The target is a bacterial polymerase nucleotidyl transferase domain-containing protein.

Target sequence: MKPSEALIANRVAIRRIVELHRAGNARIFGSVLRGEDTDASDLDILVDPTPQTTLFDIGAIRHELSKLLGVPVDVLTPNALPDTFRAAILDQAQAI

Starting nanobody, numbered sequentially along the chain: EVQLVESGGGLVQAGGSLRLSCVASGITIENDSVAWYRQPPGNERDWVATIFLVLTAYADSVKGRFTVSRDNAKNTLYLQMNSLEPEDTATYYCWDEDYDIWGQGTLVTVSS

Structure prediction before any mutation:
Amino acid sequence: MKPSEALIANRVAIRRIVELHRAGNARIFGSVLRGEDTDASDLDILVDPTPQTTLFDIGAIRHELSKLLGVPVDVLTPNALPDTFRAAILDQAQAI
Amino acid sequence: EVQLVESGGGLVQAGGSLRLSCVASGITIENDSVAWYRQPPGNERDWVATIFLVLTAYADSVKGRFTVSRDNAKNTLYLQMNSLEPEDTATYYCWDEDYDIWGQGTLVTVSS
């Protein structure tokens, strides 16, 4: 299954899992955003942490989304984005 | 008032094509998940296709024959239906998931 198909079917559940782990503003970027994903692609998700959000929360989101969707999921915060690409990714990312 | 209005339904021979339109007013659908469903006579409403951003997904029964698209300038969702079969006979509805709003439906009849 392509990550894009999993995303379309599960938008509400994705937002809920992100919120349960003290984060918000779930967005997509990368190949899924551009419609270029394959069965081998990851689903790249960007979330905004709160001051209380820990790396454990981010890991839990990644684990639970991977389990829910049956595809590899990468979960990043703005500060975790590579410096070179951060501004472009933040500008292009689209809300789930 | 927010409203979705389908059009383009009609009678078509098997193997033919139709293009359905769903015009949205009172909302902008560009960033919404919008979908086509169909209800065959005497049956439940079945999912057909969804578009969200540039992403599309299709029911297995229509893959390769139907194409969903959106024209953001016209605030309109389309369904291009090719290689139509009698089993495609149904009332077709559009749905905006983000607002949870349905159109009134447009009837498609495919004759053999």
């Amino acid at each position: 299954m392509k990550p894009s198909e999993a995303l379309i079917a599960n938008r509400v559940a994705i937002r809920r899992i992100v919120e349960l782990h003290r984060a918000g503003n779930a967005r997509i970027f990368g190949s899924v955003l551009r419609g270029e994903d394959t069965d081998a692609s990851d689903l790249d998700i960007l979330v905004d942490p709160t001051p209380q959000t820990t790396l454990f929360d981010i890991g839990a989101i990644r684990h639970e989304l991977s389990k829910l969707l049956g595809v590899p999921v990468d979960v990043l915060t703005p500060n975790a984005l590579p410096d070179t690409f951060r501004a472009a990714i933040l500008d292009q990312a689209q809300a789930i | 008032e927010v409203q979705l209005v389908e059009s383009g339904g009609g009678l078509v021979q098997a193997g033919g094509s139709l293009r359905l339109s769903c015009v949205a007013s009172g909302i902008t659908i560009e960033n919404d998940s919008v979908a086509w469903y169909r209800q065959p006579p005497g049956n439940e409403r079945d999912w057909v296709a969804t578009i969200f951003l540039v992403l599309t997904a299709y029911a297995d029964s229509v893959k390769g024959r139907f194409t969903v698209s959106r024209d953001n300038a016209k605030n309109t969702l389309y369904l291009q239906m090719n290689s139509l079969e009698p089993e495609d006979t149904a009332t077709y509805y559009c749905w905006d998931e983000d607002y949870d709003i349905w159109g009134q439906g447009t009837l498609v009849t495919v004759s053999s």

All structures and outcomes here are computed by a model, and none has been checked by experiment.

## Trial 1: S33P

S33P puts proline in the binder's CDR1, where Ser33 rests against the target's Arg11. The variant is a poorer predicted binder than the starting design, and the model cannot place it with confidence. Proline removes a backbone NH and restricts the chain, which may distort this part of the loop.

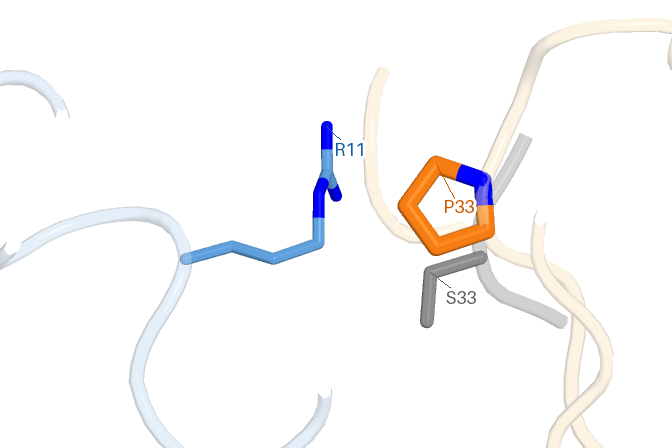
S33P beside target Arg11, with the old side chain in gray, the new one in orange and target residues in blue. Each close-up shows one of several predicted models, with close polar atoms joined by dashes; only those that persist from model to model count as bonds in the text.

## Trial 2: S33D

S33D replaces the same serine with aspartate, offering Arg11 a negative charge. It comes out behind in the prediction, with no reliable binding mode. The binder's Glu97 and Asp98 already form salt bridges with that arginine, so a third carboxylate may simply crowd the site.

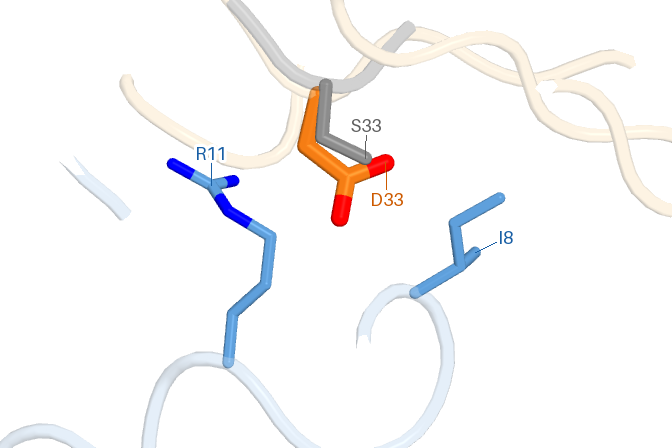
S33D near target Ile8 and Arg11, with the variant laid onto the earlier design's pose.

## Trial 3: V54Q and L55M

Both edits fall in CDR2. Val54 only grazes the target's Leu33, Arg34 and Gly35, while Leu55 packs against its Ser4, Ile8 and Val32. The pair gives a better predicted binder and becomes the best design so far.

Gln54 now lies against Arg34, and Met55 keeps the leucine's partners while adding Leu7. A longer polar side chain plausibly suits the arginine, and flexible methionine may reach further into the hydrophobic patch. Since the edits come together, neither can be credited alone.

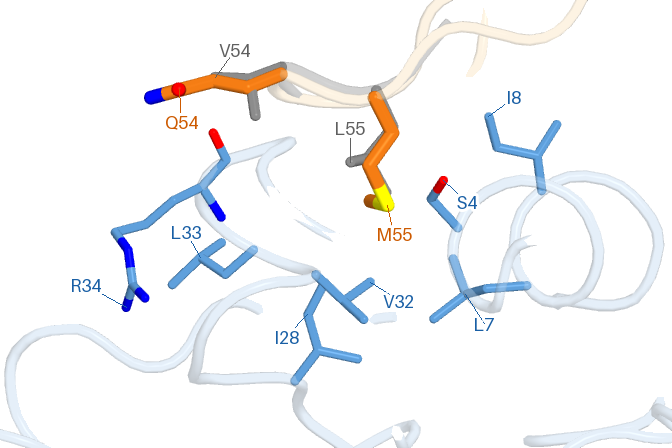
V54Q and L55M with target Ser4, Leu7, Ile8, Ile28, Val32, Leu33 and Arg34.

## Trial 4: F52W

F52W enlarges the CDR2 ring that sits against the target's Leu7, Arg11 and Ile96. By the model, the variant is much less likely to bind than the best design so far. No dependable pose emerges, perhaps because the indole is too large for the space between those residues.

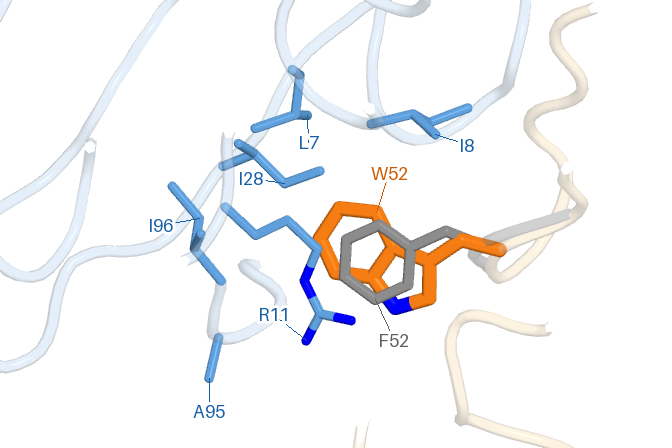
F52W among target Leu7, Ile8, Arg11, Ile28, Ala95 and Ile96.

## Trial 5: S33T

S33T keeps the hydroxyl of the binder's Ser33, next to target Arg11, and adds a methyl group. The edit is predicted to be strongly deleterious, and the docking becomes uncertain. With the hydroxyl preserved, the likely problem is the extra bulk close to the backbone.

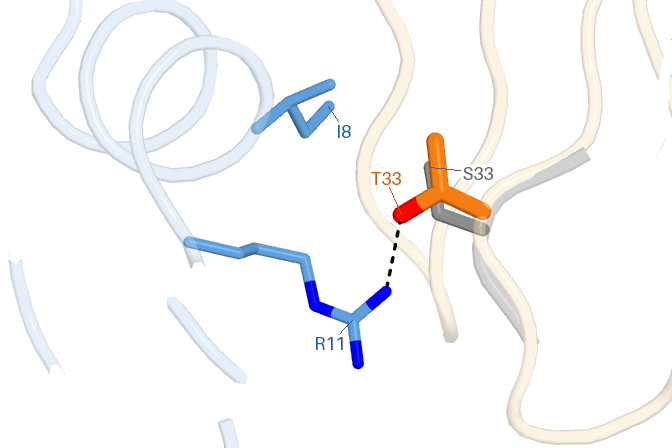
S33T near target Ile8 and Arg11.

## Trial 6: E30S and M55L

E30S changes a CDR1 residue with no consistent target contact. M55L restores leucine where methionine touches the target's Ser4, Leu7, Ile8 and Val32. The combination comes out behind in the prediction.

Ser30 makes no lasting contact either, and Leu55 loses Leu7. That lost packing is the more obvious explanation, though an indirect effect of E30S cannot be excluded.

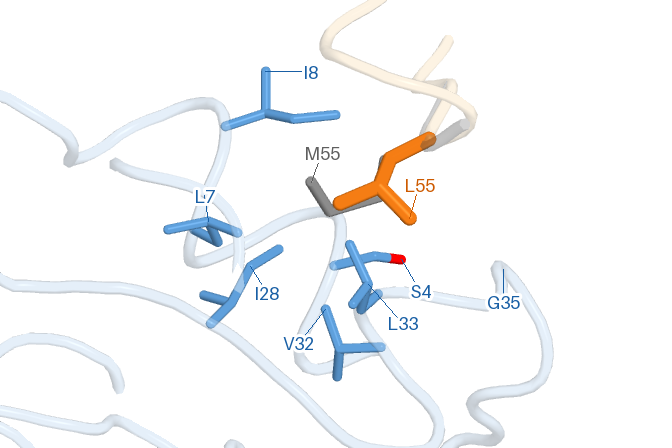
M55L with target Ser4, Leu7, Ile8, Ile28, Val32, Leu33 and Gly35.

## Trial 7: E97D

E97D shortens the CDR3 glutamate that forms a salt bridge with target Arg11, keeping its charge. The result is a much poorer predicted binder, with no trustworthy placement. Charge alone seems insufficient: the carboxylate probably needs glutamate's full length to meet the arginine.

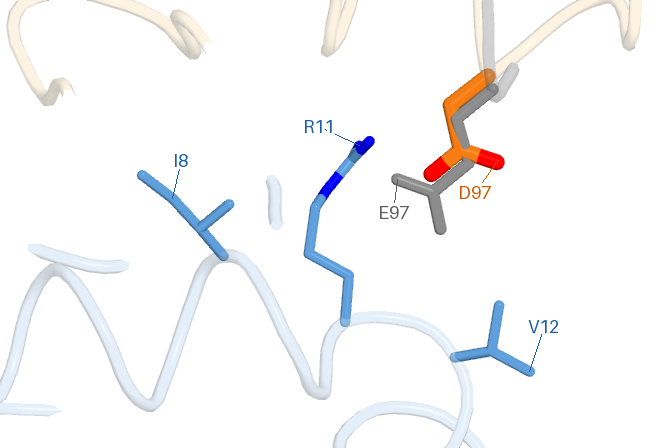
E97D near target Ile8, Arg11 and Val12.

## Trial 8: F52L

F52L swaps the binder's phenyl ring, which touches the target's Leu7, Arg11 and Ile96, for a smaller aliphatic group. The edit is predicted to be deleterious.

Leu52 retains only Arg11. Elsewhere, the binder's Ala57 gains contact with target Glu5, and its framework Lys63 forms a salt bridge with that glutamate. These gains apparently do not make up for the hydrophobic packing lost on Leu7 and Ile96.

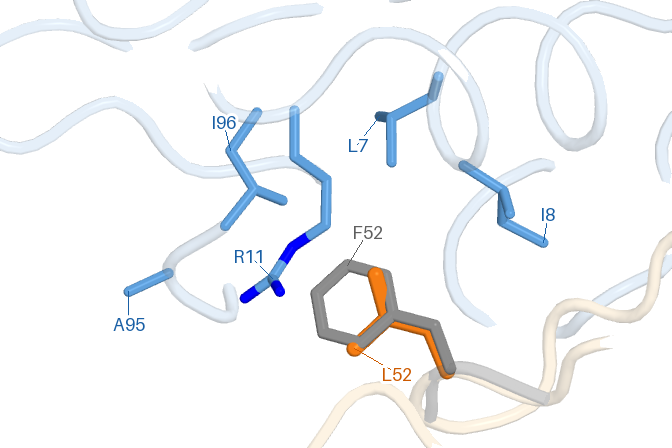
F52L among target Leu7, Ile8, Arg11, Ala95 and Ile96.

## Trial 9: T50P and F52V

In CDR2, T50P replaces a threonine lying against target Ile8, and F52V shrinks the residue that meets Leu7, Arg11 and Ile96. The variant falls far behind in the prediction and has no well-defined pose. Proline could disrupt the backbone and valine could leave a cavity, but their effects cannot be separated.

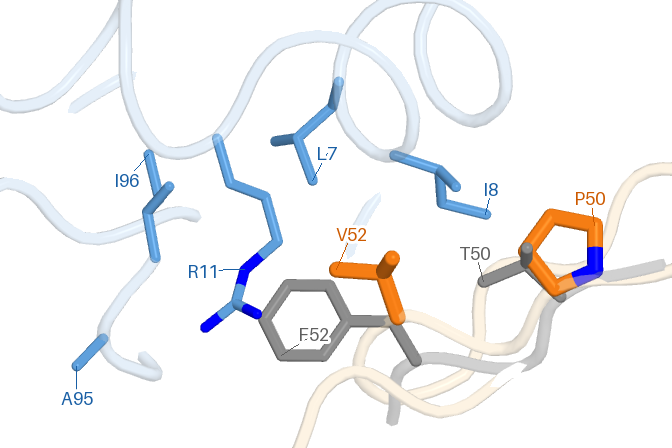
T50P and F52V near target Leu7, Ile8, Arg11, Ala95 and Ile96, laid onto the earlier design's pose.

## Trial 10: T50A

T50A trims the binder's Thr50, the neighbor of target Ile8, to a methyl group. The model finds this variant much less likely to bind and cannot settle on a complex. Threonine's branched side chain may be needed to fill the space against Ile8 or to support CDR2 itself.

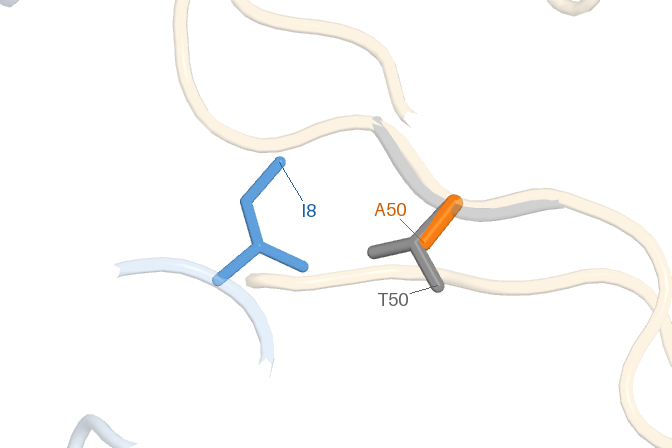
T50A beside target Ile8, with the variant laid onto the earlier design's pose.

## Trial 11: F52M and E97I

F52M puts a flexible chain in place of the ring touching the target's Leu7, Arg11 and Ile96, while E97I replaces one of Arg11's salt-bridge partners. Together they are predicted to be strongly deleterious, leaving the pose unresolved. Isoleucine cannot pair with the charge and methionine lacks the ring's flat face, so either could be responsible.

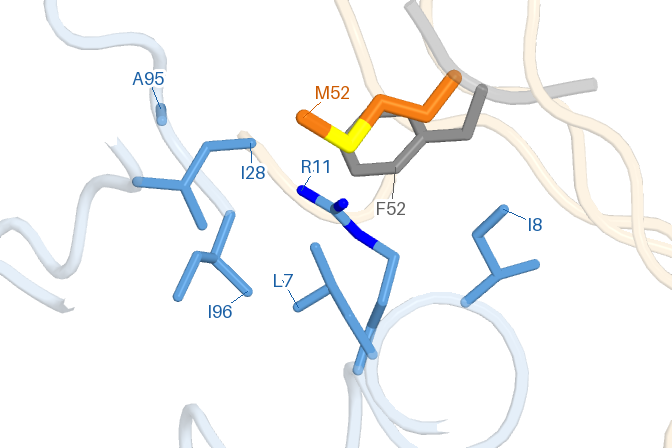
F52M among target Leu7, Ile8, Arg11, Ile28, Ala95 and Ile96.

## Trial 12: S33E

S33E places a longer acid where the binder's serine touches target Arg11. This is a much poorer predicted binder, and its docking is unreliable. Taken with proline, aspartate and threonine, the result suggests that position 33 has little room for anything larger than serine, even with a complementary charge.

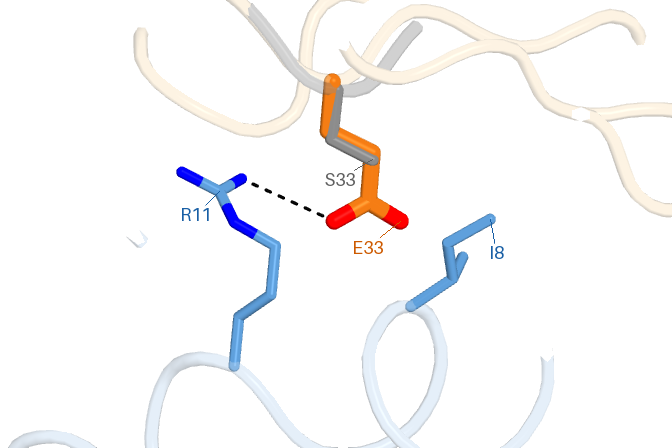
S33E near target Ile8 and Arg11.

## Trial 13: S33A and M55L

S33A removes the hydroxyl beside target Arg11, and M55L again replaces the methionine contacting Ser4, Leu7, Ile8 and Val32. By the model, the variant is less likely to bind.

Ala33 still touches Arg11 in a defined pose, consistent with a small residue fitting here. Leu55 again loses Leu7. The repeat supports a preference for methionine, although M55L is accompanied by another edit both times.

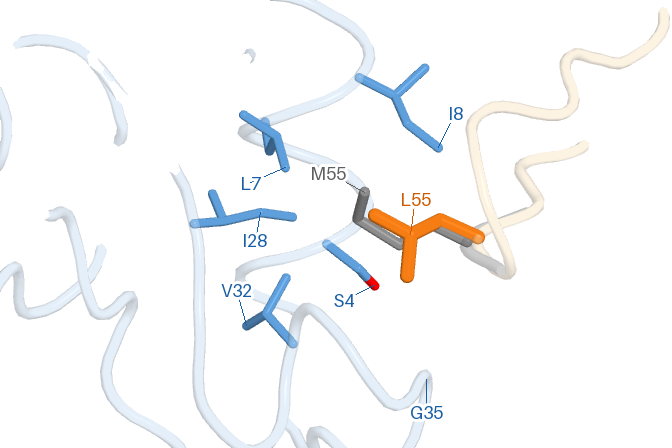
M55L with target Ser4, Leu7, Ile8, Ile28, Val32 and Gly35.

## Trial 14: F52W and D98E

F52W enlarges the ring against the target's Leu7, Arg11 and Ile96, and D98E lengthens the CDR3 aspartate that pairs with Arg11. The pair comes out far behind in the prediction, without a credible pose. F52W does the same by itself, so this says little about glutamate at 98.

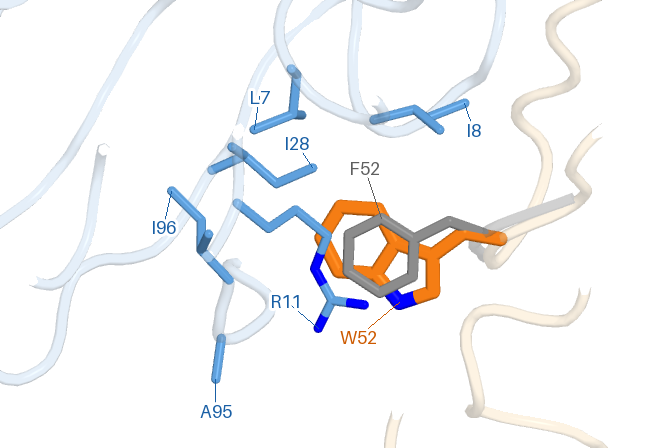
F52W, from the double variant, among target Leu7, Ile8, Arg11, Ile28, Ala95 and Ile96.

## Trial 15: F52V and E97M

F52V cuts back the side chain facing the target's Leu7, Arg11 and Ile96, and E97M makes a salt-bridging residue neutral. The variant is a far poorer predicted binder that the model cannot position reliably. Methionine has roughly glutamate's reach but no charge, and valine cannot span the phenylalanine's site. Both may contribute.

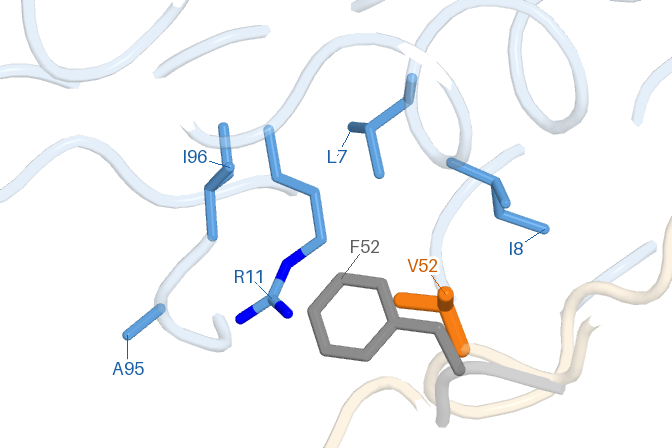
F52V among target Leu7, Ile8, Arg11, Ala95 and Ile96, laid onto the earlier design's pose.

## Trial 16: F52D

F52D puts an acid where the binder's ring meets Arg11 and the hydrophobic Leu7 and Ile96. It is predicted to be strongly deleterious, and no convincing complex forms. Any attraction to the arginine is probably outweighed by lost packing and the cost of burying a charge against nonpolar side chains.

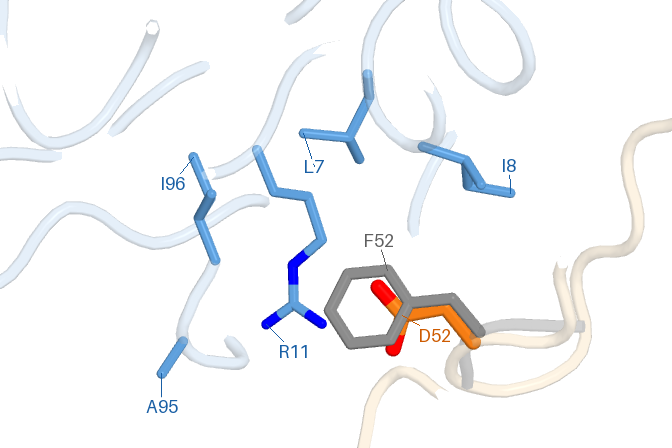
F52D among target Leu7, Ile8, Arg11, Ala95 and Ile96.

## Trial 17: D98A

D98A removes the carboxylate with which the binder's Asp98 pairs with target Arg11. The variant is much less likely to bind, by the model, and its placement is uncertain. Glu97 is still present, so one acid apparently cannot do the work of both.

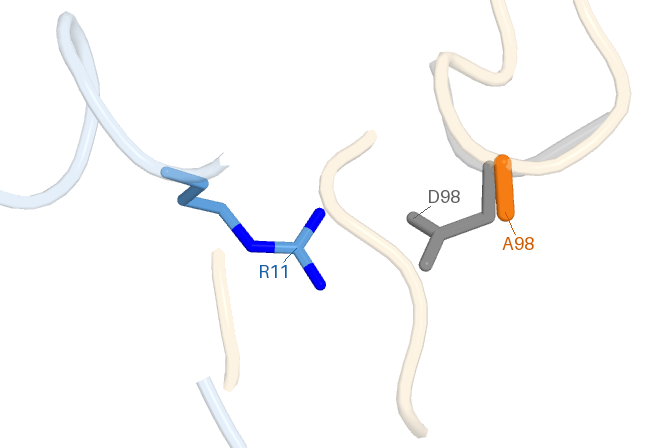
D98A beside target Arg11, with the variant laid onto the earlier design's pose.

## Trial 18: L53W

L53W introduces a large aromatic residue in CDR2, where Leu53 touches only the target's Gln94. It comes out ahead in the prediction and replaces the trial 3 variant as the best design so far.

Trp53 keeps Gln94, adds packing on Leu33 and forms a hydrogen bond to the backbone of Ala95. The ring seems wide enough to bridge the target's helix and loop, and it carries a polar group that leucine lacks.

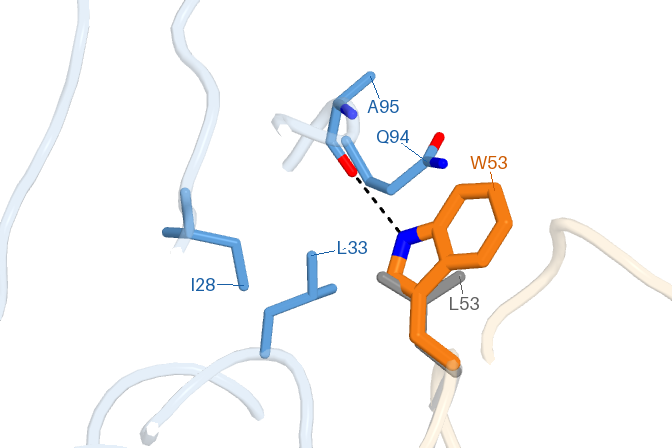
L53W with target Ile28, Leu33, Gln94 and Ala95.

## Trial 19: W53Y

W53Y substitutes tyrosine for the tryptophan that contacts the target's Leu33 and Gln94 and hydrogen-bonds to Ala95. The variant is a better predicted binder and is carried forward.

Tyr53 makes the same contacts, including the backbone hydrogen bond, so these do not explain the gain. The smaller ring or its hydroxyl may simply achieve better geometry.

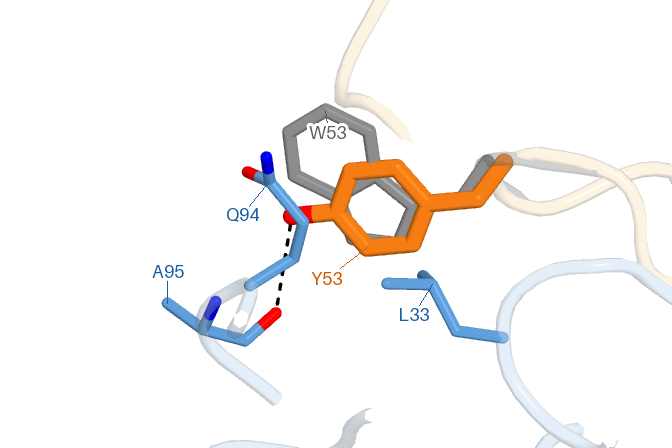
W53Y with target Leu33, Gln94 and Ala95.

## The final design

The best design overall carries L53Y, V54Q and L55M: EVQLVESGGGLVQAGGSLRLSCVASGITIENDSVAWYRQPPGNERDWVATIFYQMTAYADSVKGRFTVSRDNAKNTLYLQMNSLEPEDTATYYCWDEDYDIWGQGTLVTVSS

It is a far better predicted binder than the starting nanobody, although the modelled interface is only moderately confident. In this complex, the binder's Met55 also reaches target Ile28, and its Ala57 touches both Glu5 and Ile8.

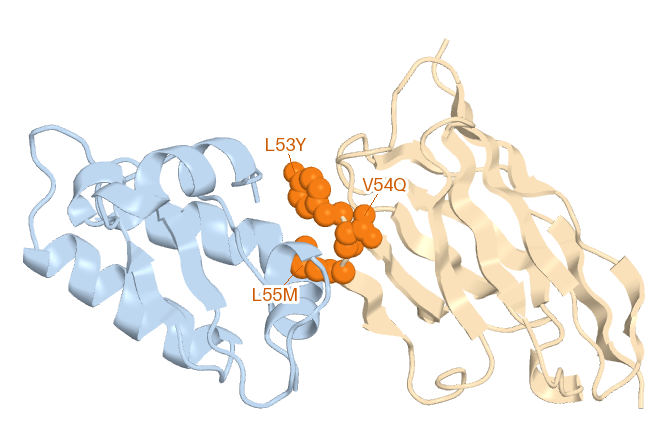
The whole final complex, with the target in pale blue, the binder in pale orange and the side chains that differ from the start as orange spheres.

## What this target wants

The predictions favor a close fit around the target's Arg11. From the binder, that means glutamate at 97 and aspartate at 98 for the salt bridges, a small serine at 33, and phenylalanine at 52 to span Leu7, Arg11 and Ile96. Threonine at 50 is favored against Ile8.

The predicted gains lie in CDR2 positions 53 to 55. The clearest is an aromatic residue with a hydrogen-bonding group at 53, tyrosine ahead of tryptophan, reaching the target's Leu33, Gln94 and the backbone of Ala95. Glutamine at 54, against Arg34, and methionine at 55, in the hydrophobic patch around Leu7, Ile8 and Val32, are favored as a pair.

The predictions argue against adding bulk or charge at 33, trimming 50, making 52 larger, smaller or acidic, shortening the acid at 97, or removing either CDR3 charge.